# Side-chain replacements in a minibinder against a DUF503 protein

The target is a DUF503 domain-containing protein from Chloroflexota.

Target sequence: MKVAVCRITLRLHDNRSLKGKRHVVRSLIDRLRHRFDASVAEVGDQDRLKSALIGVAVVNGGARHATDMMDRVVEYAETQLFEADIVDLERELIDLD

Starting binder: MLSEEEARRMIEAVVSAYREGKISRDRMQRLVLFLASRKHGENPRLTEEERRALKEIIREAGR

Computed backbone of the complex, before any changes:
């Protein structure tokens, strides 16, 4: 079993309210959850107006499958962002025996 | 904040619970994300039901 994890840092330009931020973040999370067999959630910066930290986890029997899925998640996320940019991306692979 | 070793053990317990049919795949992946995030000192959120499920999984694995 392999666990692929990605932490995506978003910068939200020109956002001035938590309501506006929640709309952008929720839309991305819902689109990712709908498209992929993955867990997606906001995992940090919840009280910041111009920053969000999105976590993604994929659990699969094979490292190639988990890594390929995560590549697709990141590529799709890049196509779905408006009024925000990905400014940092950290990935890891956890091998479970 | 969880240590690397603690997070690994808890993630293994969650995946094992899934493989034993005790929790759904969606529940398993959600709990795995929570634990991986806590390893990095982040603030993921779980519902009360998810928290109870995680505690039970960890308690059983610690026997």
């Amino acid at each position: 079993m392999k666990v692929a994890v990605c932490r995506i840092t978003l910068r939200l330009h020109d956002n001035r309210s938590l309501k506006g931020k929640r709309h952008v973040v929720r839309s991305l999370i819902d689109r990712l959850r709908h498209r992929f067999d993955a867990s997606v959630a906001e995992v940090g910066d919840q009280d910041r107006l111009k920053s969000a930290l999105i976590g993604v986890a994929v659990v699969n029997g094979g490292a190639r499958h988990a890594t390929d899925m995560m590549d697709r998640v990141v590529e799709y996320a890049e196509t779905q962002l408006f009024e925000a940019d990905i400014v940092d991306l950290e990935r890891e692979l956890i091998d479970l025996d | 904040m969880l240590s690397e070793e603690e997070a690994r053990r808890m993630i293994e317990a969650v995946v094992s619970a899934y493989r034993e049919g005790k929790i759904s795949r969606d529940r398993m992946q959600r709990l795995v994300l929570f634990l991986a995030s806590r390893k990095h000192g982040e603030n993921p959120r779980l519902t009360e039901e998810e928290r109870r499920a995680l505690k039970e999984i960890i308690r059983e694995a610690g026997r």

All structures and binding effects here are predictions from computer-built interfaces, not measurements.

## R25K + Q29N

R25K + Q29N is predicted to diminish binding sharply. In the starting binder, our first baseline, Arg25 and Gln29 of helix 2 both engage the target's Asp37 and Val59 backbone. The new design has no reliable placement, perhaps because the shorter side chains cannot preserve this network.

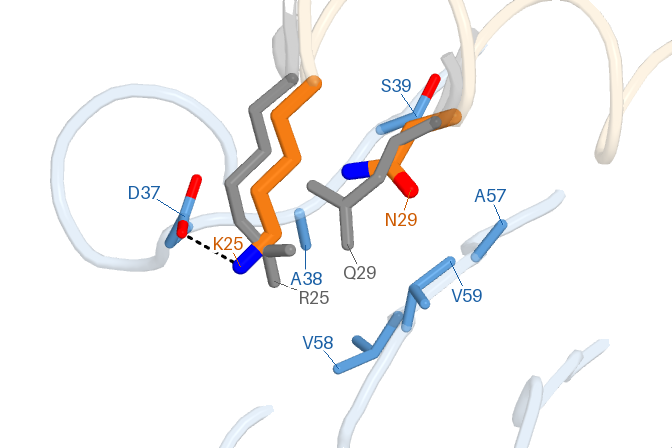
R25K + Q29N near target Asp37 and Val59, with old side chains gray, new ones orange and target residues blue. The close-ups each come from a single predicted structure, whose polar contacts are dashed; some don't hold up in repeat predictions, and the text doesn't count them.

## I11R + E12D

I11R + E12D is expected to hurt badly. Both original residues, on helix 1, lie against target Leu96, and without them the binding mode is uncertain. Arginine's charge and aspartate's short reach may suit that nonpolar neighbor poorly.

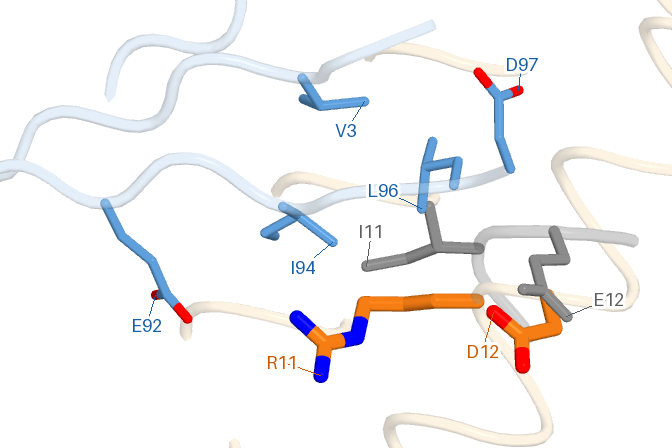
I11R + E12D near target Ile94 and Leu96.

## R19E + R45Q

With R19E + R45Q, predicted affinity is higher, and this design becomes the baseline. Glu19 on helix 1 rests against target Met1, as arginine did. In the binder's loop, Gln45 grazes target Gln46, whereas Arg45 had no stable partner. These contacts do not explain the gain.

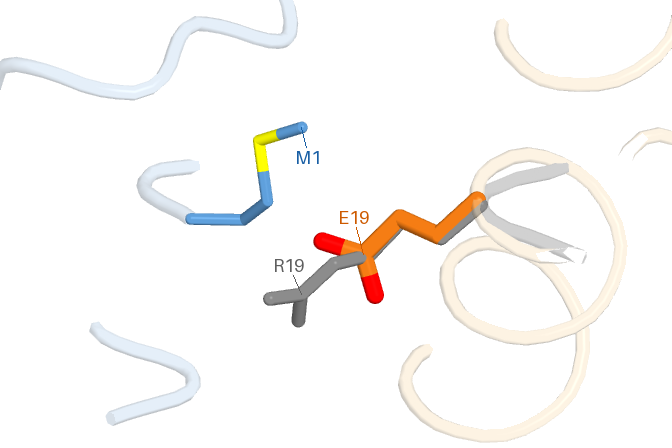
R19E beside target Met1.

## R25G + L33I + E42V

The modelled interface deteriorates severely with R25G + L33I + E42V. In the baseline, binder Leu33 sits on the target's strands at Ser39 to Ala41 and Gly55 to Ala57, while Glu42 in the binder's loop pairs with target Arg7. Glycine and valine cannot form the salt bridges of binder Arg25 and Glu42, and isoleucine changes the packing shape. Any of these could explain why no dependable complex emerges.

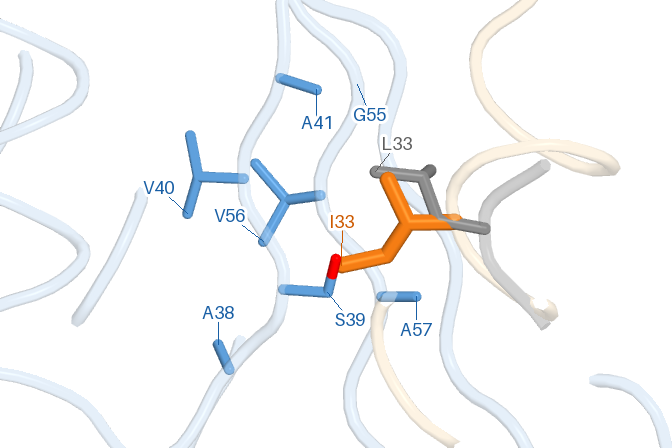
L33I overlaid on the earlier pose, near target Ser39, Gly55 and Ala57.

## R25H + M28A + L31F

R25H + M28A + L31F leaves predicted affinity about the same, so the baseline stands. On helix 2, His25 trades the salt bridge to target Asp37 for a hydrogen bond and still bonds to the target's Val59 backbone. Binder Ala28 gives up packing against that valine, and position 31 has no lasting contact either way. Binder Tyr18 gains target Met1 while binder His40 loses its bond to target Glu92, so gains and losses may cancel.

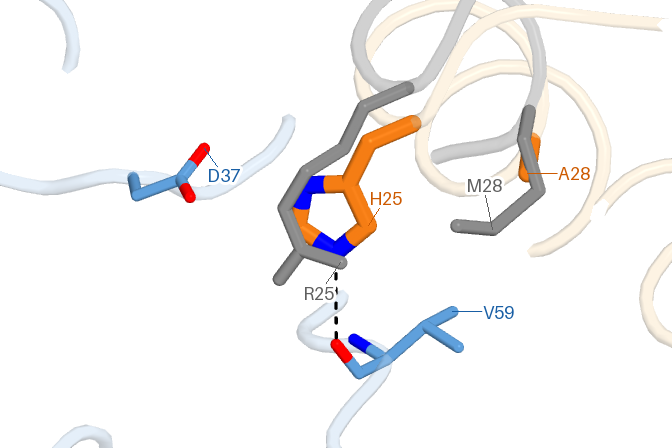
R25H + M28A beside target Asp37 and Val59.

## V15I + V32A + A36V

V15I + V32A + A36V is predicted to boost binding and is carried forward. On helix 1, Ile15 keeps target Met1 and Leu96 and now reaches Val59. On helix 2, Ala32 withdraws from target Val3 and only brushes Val59, while Val36 retains target Val5. Some packing elsewhere goes, including binder Ile11 against target Leu96. Redistributing nonpolar bulk may fit these valine-rich strands better, though no single replacement can take the credit.

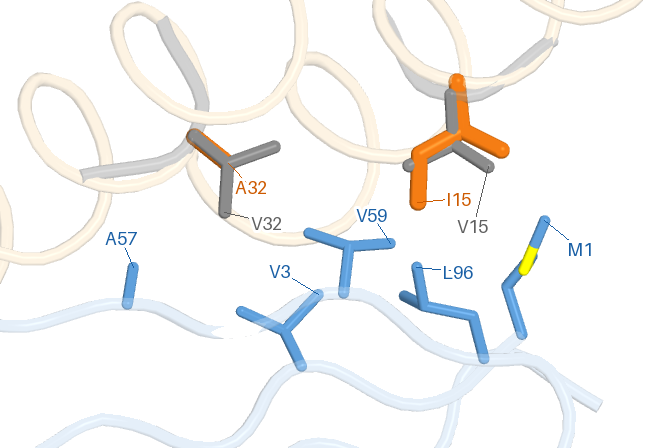
V15I + V32A among target Met1, Val3, Val59 and Leu96.

## R25K + V36L + E42D

Predicted affinity is far lower with R25K + V36L + E42D. Charges are conserved, yet the binder finds no convincing position, which suggests geometry matters. Binder Asp42 may fall short of target Arg7, Leu36 may crowd target Val5, and Lys25 may miss the target's Val59 backbone.

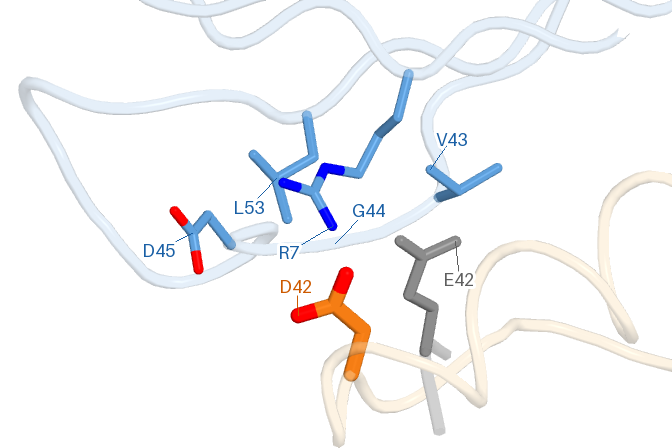
E42D near target Arg7, Val43 and Leu53.

## E12P + Q29L + Q45D

E12P + Q29L + Q45D is expected to hurt greatly. Binder Leu29 lies along target Ala57 to Val59 but cannot make glutamine's hydrogen bonds. Binder Pro12 still meets target Leu96, though it may distort helix 1, where Arg8 loses its bond to the target's Asp95 backbone. Binder position 45 has no stable partner before or after.

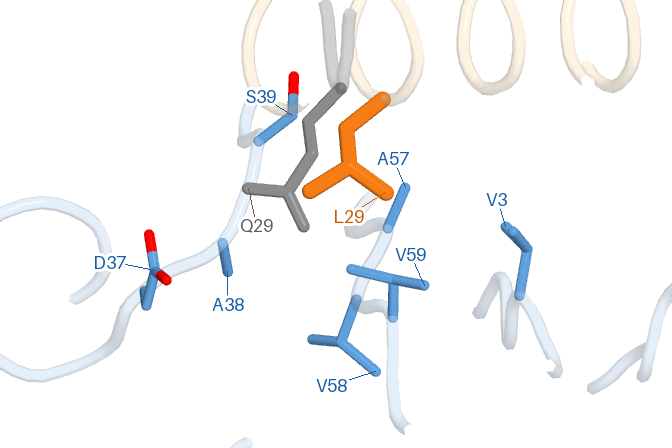
Q29L near target Asp37, Ala57, Val58 and Val59.

## L33I + S37Y

With L33I + S37Y, the modelled interface deteriorates markedly, leaving no trustworthy arrangement. The binder's small Ser37 sits against target Val43, where tyrosine may not fit. Isoleucine, branching nearer the backbone, may also cover the target's strands less well than binder Leu33.

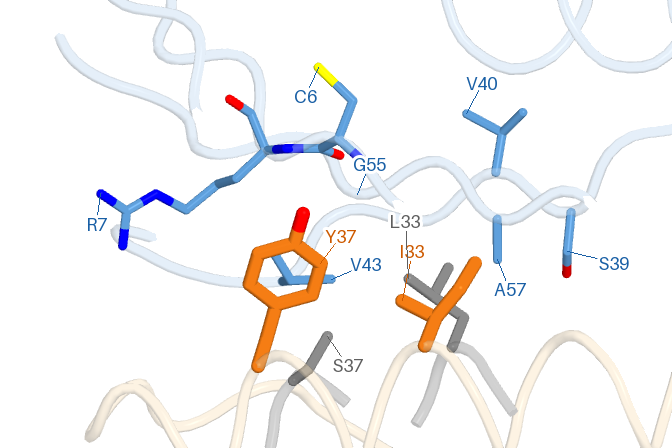
L33I + S37Y near target Val43, Gly55 and Ala57.

## M28F + H40W

M28F + H40W is predicted to diminish binding steeply. Binder Met28 contacts target Val59, and binder His40 leans on target Arg7 while hydrogen bonding to Glu92. Bulky rings might overfill either site, but the new complex is too uncertain to tell.

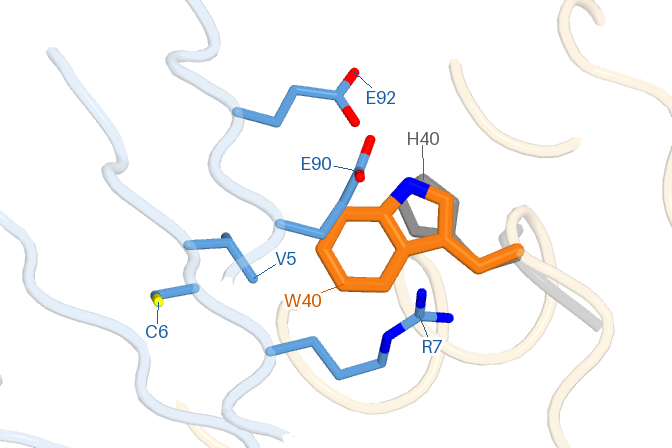
H40W near target Arg7 and Glu92.

## Q29F + L33F

Q29F + L33F gives much lower predicted affinity and no settled docking. Phenylalanine cannot reproduce the hydrogen bonds from binder Gln29 to target Asp37 and Val59, and the rings may lift helix 2 off the strands that binder Leu33 covered.

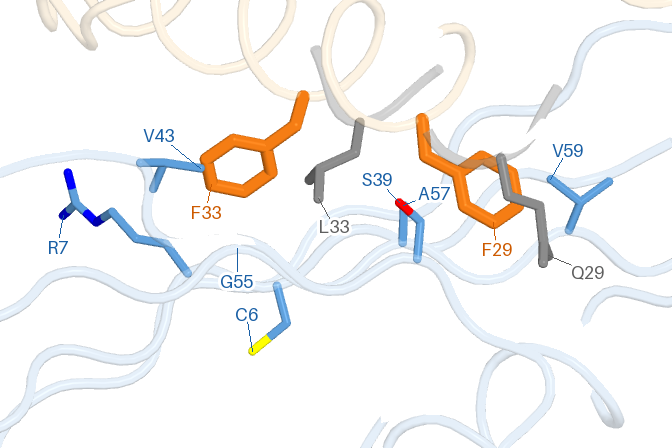
Q29F + L33F near target Ser39, Gly55, Ala57 and Val59.

## S37G + K39D

S37G + K39D is expected to hurt substantially. Binder Lys39 forms a salt bridge with target Glu92, which aspartate would probably repel. Glycine removes the side chain touching target Val43 and may loosen helix 2. The design cannot be placed reliably, so both explanations are tentative.

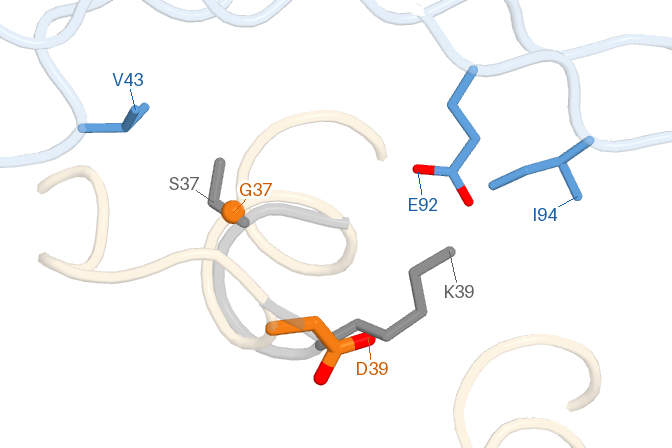
S37G + K39D overlaid on the earlier pose, near target Val43 and Glu92.

## L33F + K39E

Predicted affinity falls a long way with L33F + K39E, and the binder's orientation is unresolved. Again an acid replaces the lysine facing target Glu92, and a ring replaces the leucine over target Gly55. Repulsion, crowding or both could be responsible.

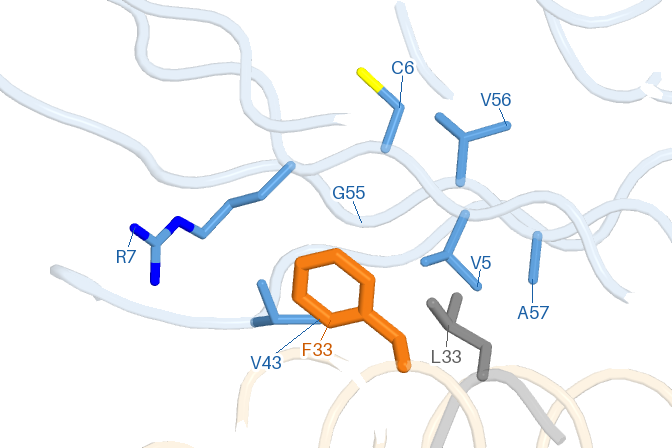
L33F near target Gly55, Val56 and Ala57.

## V36I + E42D

V36I + E42D makes the modelled interface deteriorate drastically, with no credible binding mode. Binder Val36 may already fill the space at target Val5, and binder Glu42 may need its length to reach target Arg7, Val43 and Leu53. Both designs that enlarge Val36 also carry E42D, so the effects cannot be separated.

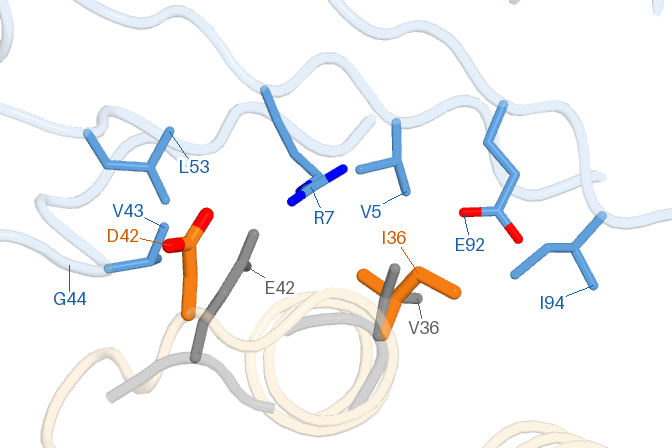
V36I + E42D overlaid on the earlier pose, near target Val5, Arg7 and Leu53.

## R25H + M28A

R25H + M28A is expected to help, and it becomes the baseline. Binder His25 keeps the hydrogen bond to the target's Val59 backbone, while Ala28 only skims that valine. Target Asp37 loses its salt bridge and its bond to binder Gln29. On helix 1, Ile11, Ile15 and Tyr18 gain packing against target Leu96, Val3 and Met1 respectively, as Arg8 and Glu12 ease off target Leu96.

The smaller side chains may let helix 1 settle onto this nonpolar patch. The same pair was neutral alongside L31F and before V15I + V32A + A36V, so either difference could matter.

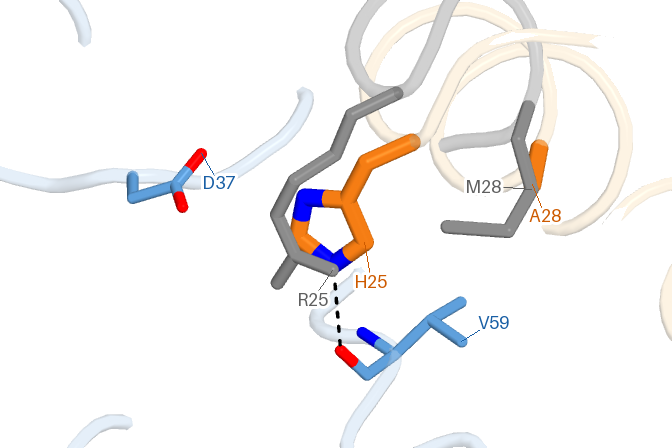
R25H + M28A beside target Asp37 and Val59.

## E12Y + I15L

With E12Y + I15L, predicted affinity is lower, and the baseline stays. Binder Tyr12 packs against target Leu96, which glutamate only grazed, and binder Leu15 keeps all of isoleucine's partners. Binder Leu33 loses target Val56, but other packing appears, so the contacts offer no clear explanation.

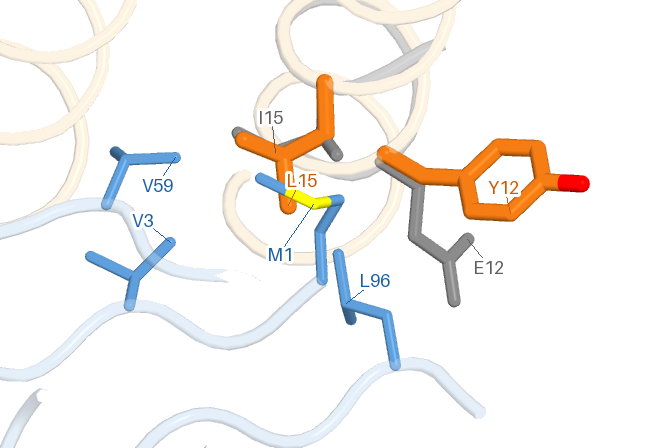
E12Y + I15L among target Met1, Val3, Val59 and Leu96.

## V15I + R19E + R25H + M28A + V32A + A36V + R45Q

The best design combines these replacements. Its interface is confidently modelled, and its predicted binding is far better than the starting binder's.

Final binder: MLSEEEARRMIEAVISAYEEGKISHDRAQRLALFLVSRKHGENPQLTEEERRALKEIIREAGR

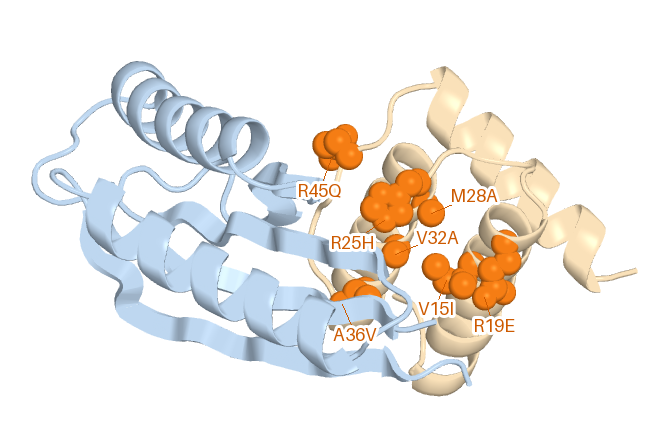
The final complex, with the target pale blue, the binder pale orange and side chains changed from the start as orange spheres.

The predictions favor moderately sized nonpolar side chains on the binder: Leu33 over target Gly55 to Ala57, Val36 against target Val5, and Ile11 and Ile15 toward target Leu96, with Tyr18 beside target Met1. Alanine suits binder positions 28 and 32, at least with the accompanying replacements.

Around that core, they favor hydrogen bonds from binder His25 and Gln29 to the target's Val59 backbone, Lys39 and His40 facing target Glu92, and Glu42 facing target Arg7. Binder Arg8 and Asn43 also hold the target's backbone at Asp95 and Val43, whereas a salt bridge to target Asp37 appears dispensable.

Since replacements always came in groups, the cautions are inferences. On the binder, the predictions disfavor changing Leu33 or Gln29, placing an acid at 39, shortening Glu42, enlarging Val36, or putting bulky aromatics at 28, 37 or 40.